The target was a DUF2218 domain-containing protein from Corynebacterium, possibly a single domain of it: MYGVSMSETVTSTARVRLSSPGRCGKRLAAHFAQTIDATWDSDGSKGLFKFPDATCDVIGTDGVLMFSVEGPRDGVEEAERQVATRLIHIANEDDVVVEWLRGGETVARFSRDSA

The starting binder was a nanobody (VHH): AVQLQASGGGFVQPGGSLRLSCAASGFTFRPNIMGWFRQAPGKEREFVSAIFVADGFSYYADSVKGRFTISRDNSKNTVYLQMNSLRAEDTATYYCAARPPGAGLSARDYLYWGQGTQVTVSS

Structure prediction before any mutation:
Amino acid sequence: MYGVSMSETVTSTARVRLSSPGRCGKRLAAHFAQTIDATWDSDGSKGLFKFPDATCDVIGTDGVLMFSVEGPRDGVEEAERQVATRLIHIANEDDVVVEWLRGGETVARFSRDSA
Amino acid sequence: AVQLQASGGGFVQPGGSLRLSCAASGFTFRPNIMGWFRQAPGKEREFVSAIFVADGFSYYADSVKGRFTISRDNSKNTVYLQMNSLRAEDTATYYCAARPPGAGLSARDYLYWGQGTQVTVSS
Repeated sequence: MYGVSMSETVTSTARVRLSSPGRCGKRLAAHFAQTIDATWDSDGSKGLFKFPDATCDVIGTDGVLMFSVEGPRDGVEEAERQVATRLIHIANEDDVVVEWLRGGETVARFSRDSA
Repeated sequence: AVQLQASGGGFVQPGGSLRLSCAASGFTFRPNIMGWFRQAPGKEREFVSAIFVADGFSYYADSVKGRFTISRDNSKNTVYLQMNSLRAEDTATYYCAARPPGAGLSARDYLYWGQGTQVTVSS
């Protein structure tokens, strides 16, 4: 019997401290909306980005922009890269680091020098 | 299918505290967000708080921020809402709810709902 899943579903999260998390979330959504179904609810400071093989929930609160990406591993890894790289560009702050965690362990890390 | 059982409501004086619990069962699936909503008679259901199950990140409606704390115990598939400094305006039926990944951002996108538990704050 060979009914094994073709890819595993994983969840990666990142919490990024920013001076203007709501502004960054809105600008991220506007950027991604050019190519995918991406929305931002300014009243609730939350967004949803539907990448082809991953879904990213976004919440802004208390100086933090939090991301949760879920889907097949390869899709999640691509979304991690796209979200982090664009966020670092939009925020344009010297010390922004996007660290993706899976099960409490770092699985990817993006910064201005590596983006 | 996930079933949600909410409990812990009751009668309390203003300034008091209550802790609500929401136990999830049906163990073949866990949603990515669990949350609490409330509804007073004659009013629309409103968001109170939510928590990302995998990470524990939580967020709150402005009206309860600083007074309520959501938490989870994944080993029991349970979320809690600790409600402190309760006010008469917190009187409502409290519902726990669960949202799968990829659903929308509103209350209607929470696919699973528990039975409500009544919280009454009265002087």

The site lay mostly on the target's strands, where hydrophobic Leu48, Ile59 and Met66 sat among polar and charged residues such as Thr13, Arg15, Asp57 and Glu70. The nanobody met it chiefly through its CDR2 and CDR3 loops. Numbering is sequential along each chain and follows no antibody scheme. All structures and binding effects here, however reasonable, were computed rather than measured.

Each mutant was made from the incumbent, the best design so far, and compared with it.

## Mutant 1: A54S/P101F

The binder's Ala54, in CDR2, grazed target Thr11, while Pro101 in CDR3 rested against target Glu70. The pair of mutations was predicted to destabilize the complex greatly. No reliable pose emerged. Phenylalanine may have crowded the site, but neither change was tested alone.

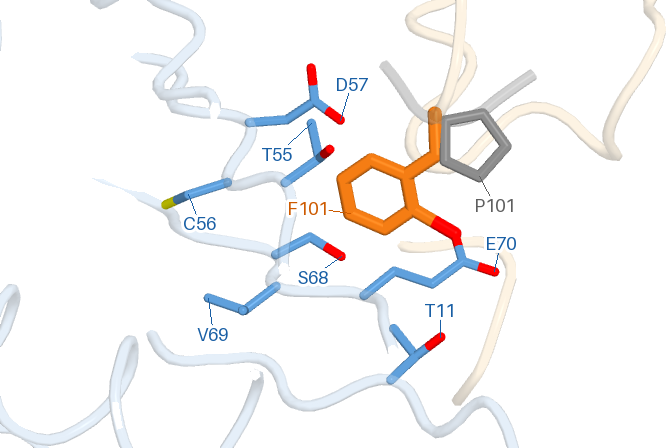
P101F near target Thr11, Asp57 and Glu70, with the old side chain gray, the new one orange and target residues blue. Each close-up shows one of several predicted models, with close polar atoms joined by dashes; the discussion ignores those that don't recur across predictions.

## Mutant 2: F52E

Phe52 in CDR2 lay against target Asp57, Ile59, Met66 and Ser68. Glutamate here was predicted to destabilize the complex severely, and the binder could not be placed with confidence. The mutation probably removed hydrophobic packing while setting a negative charge beside target Asp57.

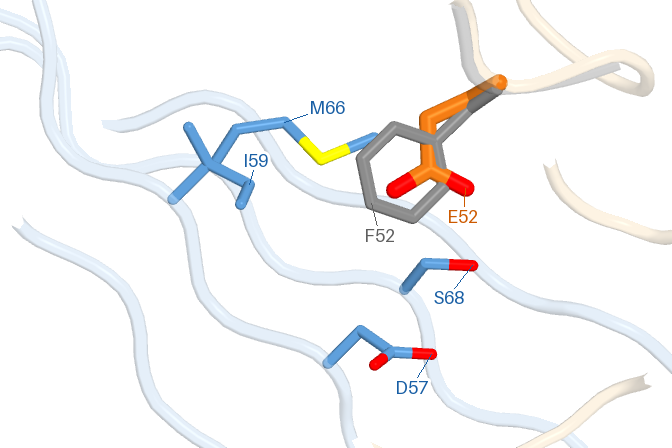
F52E laid onto the incumbent's pose, with target Asp57, Ile59, Met66 and Ser68.

## Mutant 3: D55L/R99N

Asp55 in CDR2 hydrogen-bonded to target Thr13, packed against Thr13 and Met66, and made a backbone hydrogen bond and a salt bridge with Arg15. Arg99 in CDR3 formed a salt bridge with target Asp57. The prediction was a much less stable complex, with no dependable pose. Losing both charge pairs was a plausible cause, though their shares could not be separated.

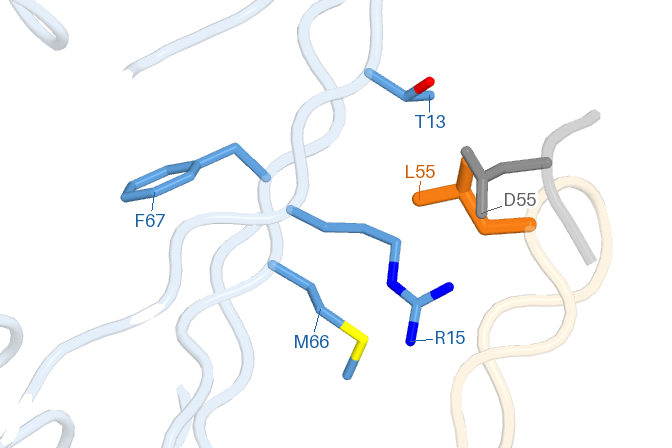
D55L beside target Thr13, Arg15 and Met66.

## Mutant 4: S106G/A107V

Neither Ser106 nor Ala107 in CDR3 touched the target consistently. Together, the mutations were predicted to stabilize the complex, and this mutant became the incumbent. The new residues made no lasting contact either, so direct interactions did not explain the gain. Flexible glycine and branched valine might have altered the loop's preferred shape.

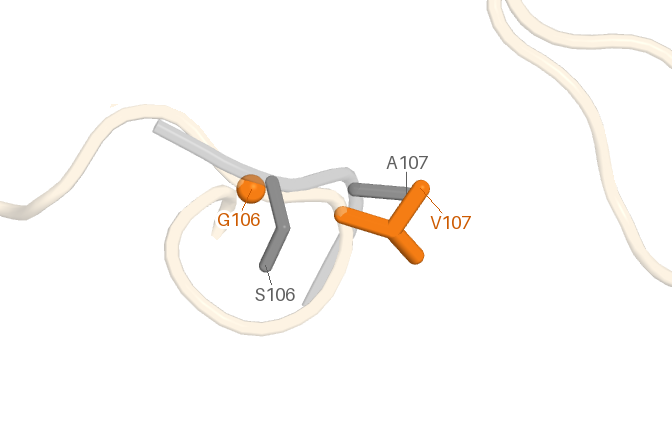
S106G/A107V, with no target residue close enough to draw.

## Mutant 5: A103P

Ala103 in CDR3 only brushed target Leu48. Proline was predicted to destabilize the complex sharply and left the pose uncertain. With so little contact to lose, the likelier problem was the backbone, which proline restricts and deprives of an amide hydrogen.

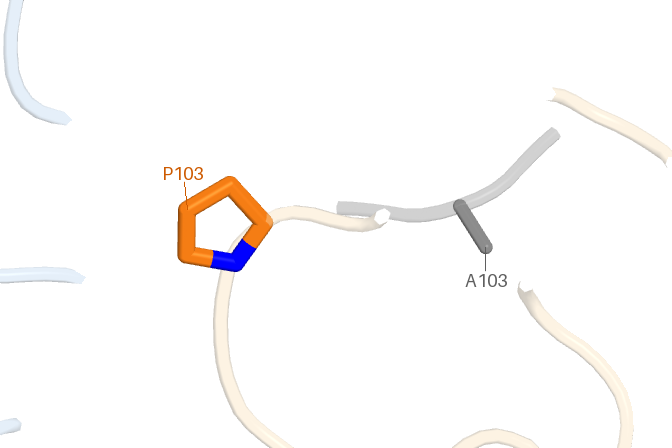
A103P laid onto the incumbent's pose, with no target residue in drawing range.

## Mutant 6: P100L

Pro100 in CDR3 had no persistent target contact. Its replacement was predicted to destabilize the complex. Leucine gained no steady contact, and binder Asp55 lost its packing against target Met66. The proline may have braced CDR3 and thereby influenced how the whole nanobody sat.

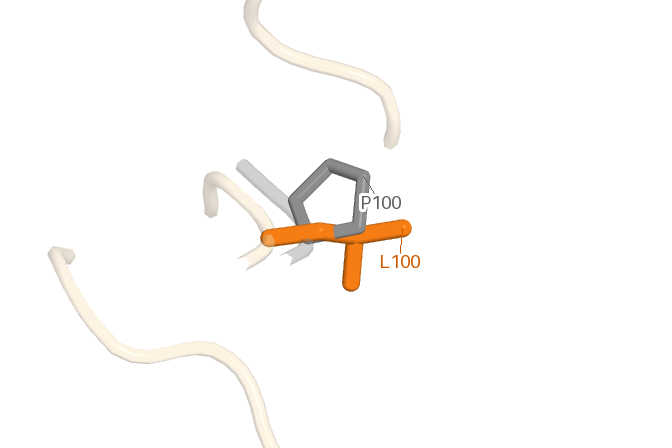
P100L, with no target residue near enough to show.

## Mutant 7: A54Q/D55E

In the incumbent's CDR2, Ala54 packed against target Thr11, and Asp55 engaged target Thr13, Arg15 and Met66. Lengthening both side chains was predicted to destabilize the complex greatly. No trustworthy pose remained although the charge was preserved, suggesting that one or both residues no longer fitted.

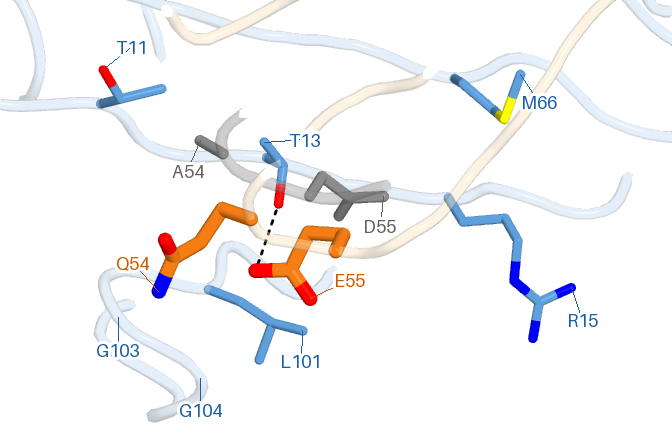
A54Q/D55E near target Thr11, Thr13, Arg15 and Met66.

## Mutant 8: Y59D/R99H

Tyr59 in CDR2 leaned on target Ile59, and binder Arg99 paired with target Asp57. A large destabilization was predicted, without a clear pose. Aspartate is a poor partner for isoleucine, and histidine is shorter than arginine and mostly uncharged, so either could have been responsible.

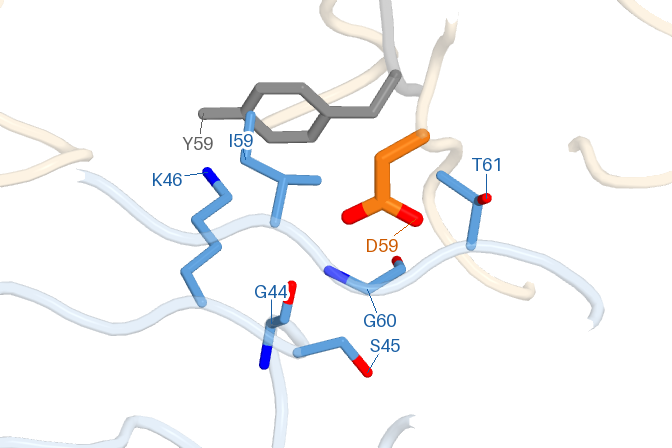
Y59D near target Lys46, Ile59 and Thr61.

## Mutant 9: D109G

Asp109 in CDR3 made no regular contact with the target. Glycine was predicted to destabilize the complex strongly, and no convincing pose was found. Interface contacts offered no explanation, but the aspartate may have supported the loop's own structure.

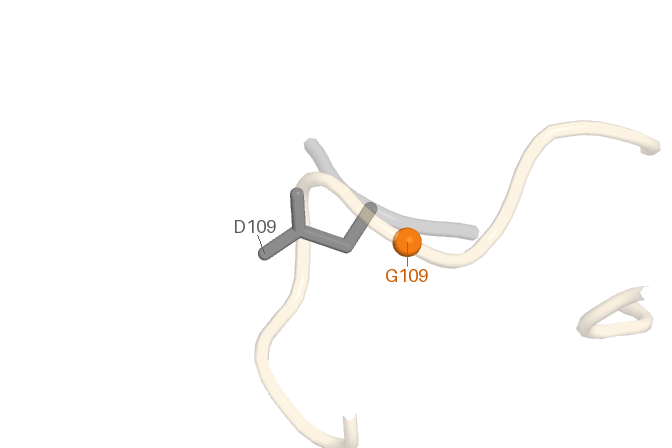
D109G laid onto the incumbent's pose, with no target residue close enough to draw.

## Mutant 10: F57Y/P101F

Phe57 in CDR2 nestled against target Arg15, Ile59, Thr61 and Met66, while binder Pro101 met target Glu70. The modelled complex was far less stable and lacked a reliable pose. Tyrosine's hydroxyl may have been hard to bury. P101F, shared with mutant 1, was also suspect but had not been isolated.

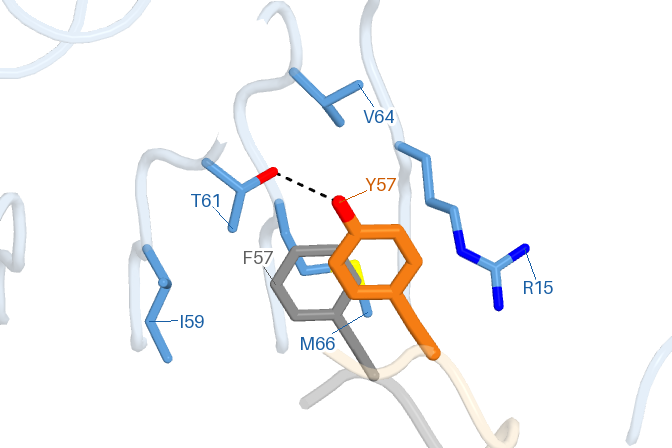
F57Y among target Arg15, Ile59, Thr61, Val64 and Met66.

## Mutant 11: D55E/P101S

Binder Asp55 held the salt bridge to target Arg15, and binder Pro101 lay on target Glu70. These substitutions were predicted to destabilize the complex severely, leaving the new contacts unresolved. Glutamate may have overreached the geometry that suited aspartate, or serine may have loosened CDR3.

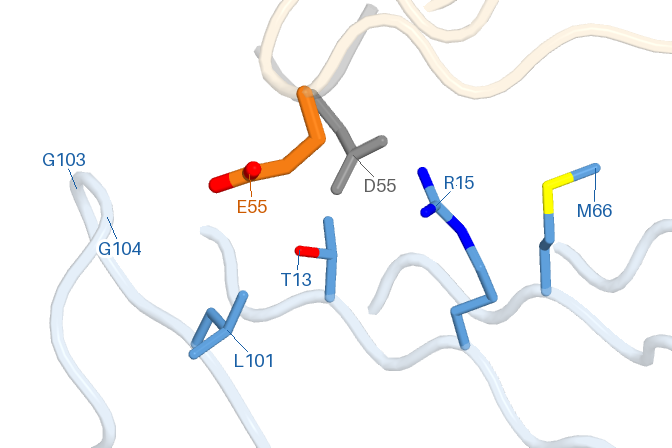
D55E beside target Thr13, Arg15 and Met66.

## Mutant 12: I33T/S58R

Ile33 in CDR1 made marginal contact with target Asp57, as Ser58 in CDR2 did with target Thr61. The computed result was a heavy loss of complex stability, with no settled pose. Such light contacts did not account for it, though packing within the nanobody might have suffered.

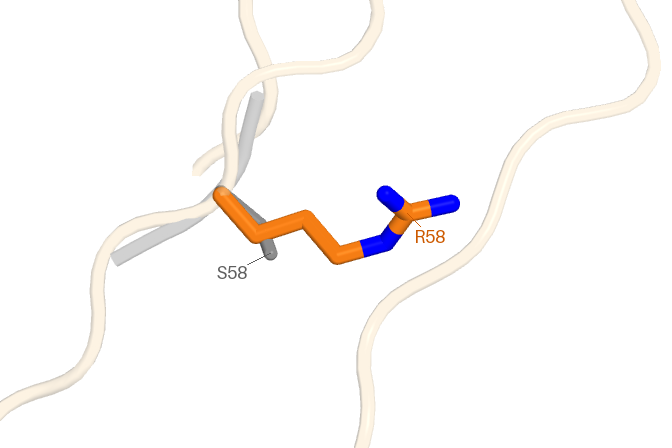
S58R laid onto the incumbent's pose, with no target residue near enough to show.

## Mutant 13: G104S/L105F

In CDR3, Gly104 skimmed target Leu48. Its neighbor Leu105 packed against target Lys46, Gly47 and Leu48 and made a backbone hydrogen bond to Lys46. Enlarging both was predicted to destabilize the complex greatly. The pose became uncertain, perhaps because added bulk kept the loop from lying against this strand.

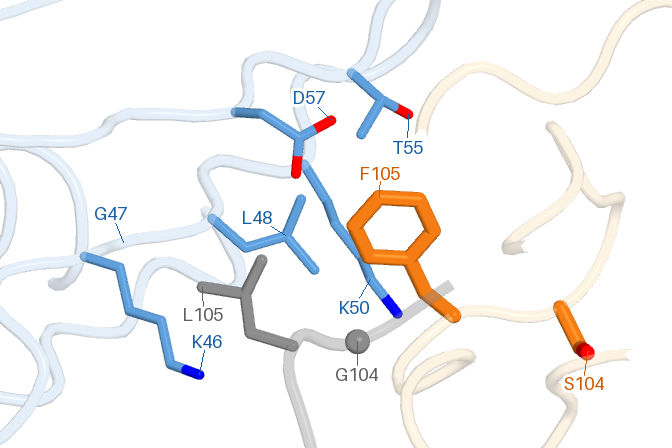
G104S/L105F laid onto the incumbent's pose, near target Lys46, Gly47, Leu48 and Lys50.

## Mutant 14: D55T

Binder Asp55, the partner of target Thr13, Arg15 and Met66, was here changed alone. That was predicted to destabilize the complex sharply, and no credible pose resulted. Threonine can hydrogen-bond but cannot form a salt bridge. Alongside the leucine and glutamate mutants, this suggested that both charge and reach mattered.

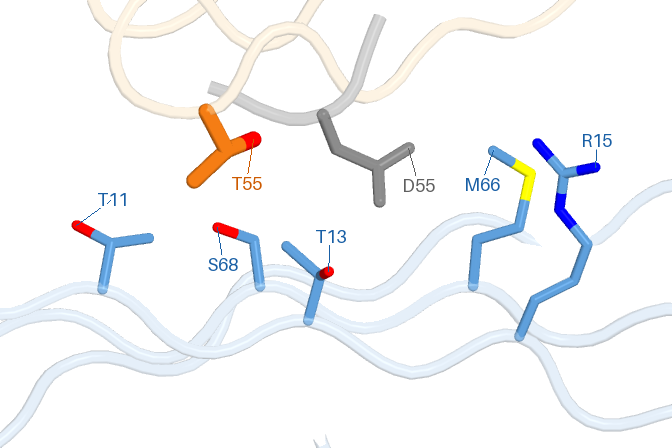
D55T near target Thr13, Arg15 and Met66.

## Mutant 15: A103S

Ala103 in CDR3 lightly touched target Leu48. Serine was predicted to stabilize the complex, and it joined S106G/A107V in the new incumbent. Ser103 had no consistent target contact, leaving the gain unexplained at the interface. A small polar residue may have suited an exposed position without constraining the backbone as proline would.

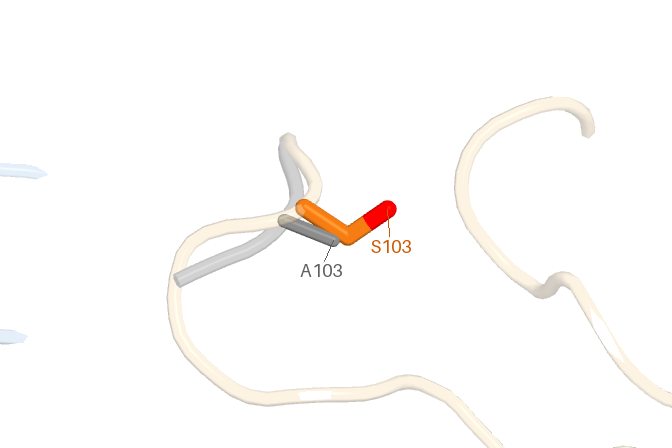
A103S, with no target residue in drawing range.

## Mutant 16: D55P/G104R

Binder Asp55 bonded to target Thr13 and Arg15, while binder Gly104 just reached target Leu48. The combination was predicted to destabilize the complex strongly and gave no dependable pose. Proline would forfeit the salt bridge and could distort CDR2, while arginine might have crowded CDR3.

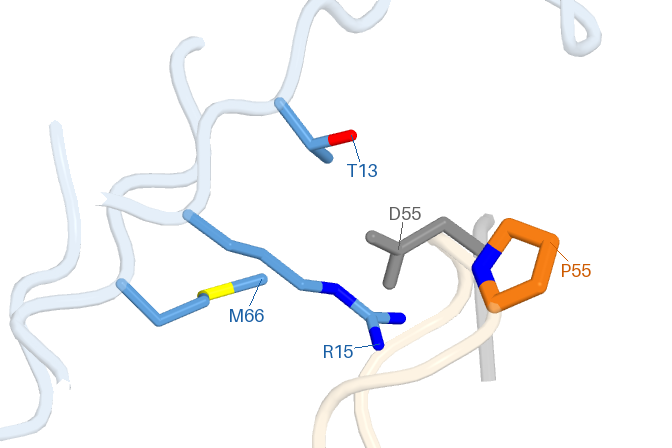
D55P laid onto the incumbent's pose, beside target Thr13, Arg15 and Met66.

## Mutant 17: P100L

Binder Pro100, still without a steady target partner, was replaced in the incumbent carrying Ser103. This time leucine was predicted to destabilize the complex greatly. It again formed no lasting contact, consistent with an indirect role for proline in shaping CDR3.

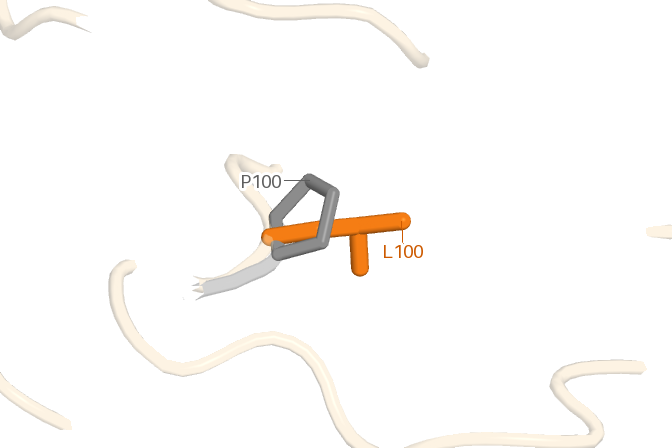
P100L, with no target residue close enough to appear.

## The resulting design

The best design was mutant 15, carrying A103S/S106G/A107V: AVQLQASGGGFVQPGGSLRLSCAASGFTFRPNIMGWFRQAPGKEREFVSAIFVADGFSYYADSVKGRFTISRDNSKNTVYLQMNSLRAEDTATYYCAARPPGSGLGVRDYLYWGQGTQVTVSS

Its complex was predicted to be far more stable than the starting one, although confidence in the interface was moderate. It kept the original contacts and added Ala54 packing against target Thr11, a salt bridge from framework Lys65 to target Asp62, and a backbone hydrogen bond from Gly102 to target Lys50. None involved a mutated residue, so the benefit was probably indirect.

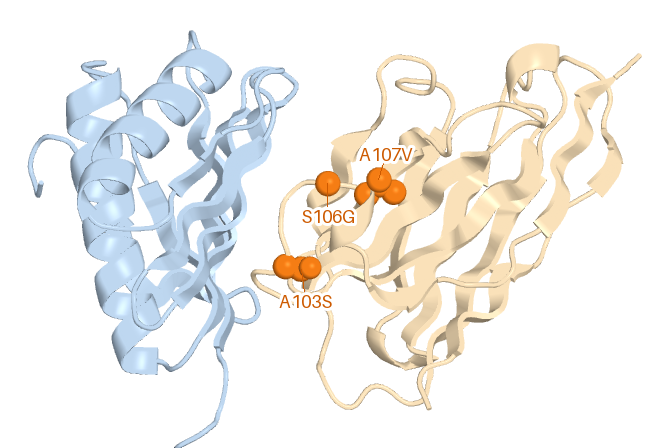
The whole final complex, with the target pale blue, the binder pale orange and side chains that differ from the start as orange spheres.

The predictions favored a binder with aromatic CDR2 residues: Phe52 and Phe57 over target Ile59 and Met66, and Tyr59 against Ile59. They also favored a short acidic side chain, Asp55, facing target Arg15. Target Asp57 took a salt bridge from binder Arg99 and a hydrogen bond from Asn32 in CDR1. In CDR3, Pro101 covered target Glu70, and Leu105 lay along target residues 46 to 48. The evidence was clearest for Phe52 and Asp55, since the others were changed only in pairs or, for Asn32, never.

Changes to avoid in the binder, by these predictions, were a negative charge at 52, replacement of Asp55, proline at 103, leucine at 100 and glycine at 109. What they favored was keeping the contact residues while adjusting nearby CDR3 positions, with serine at 103 and the glycine and valine pair at 106 and 107.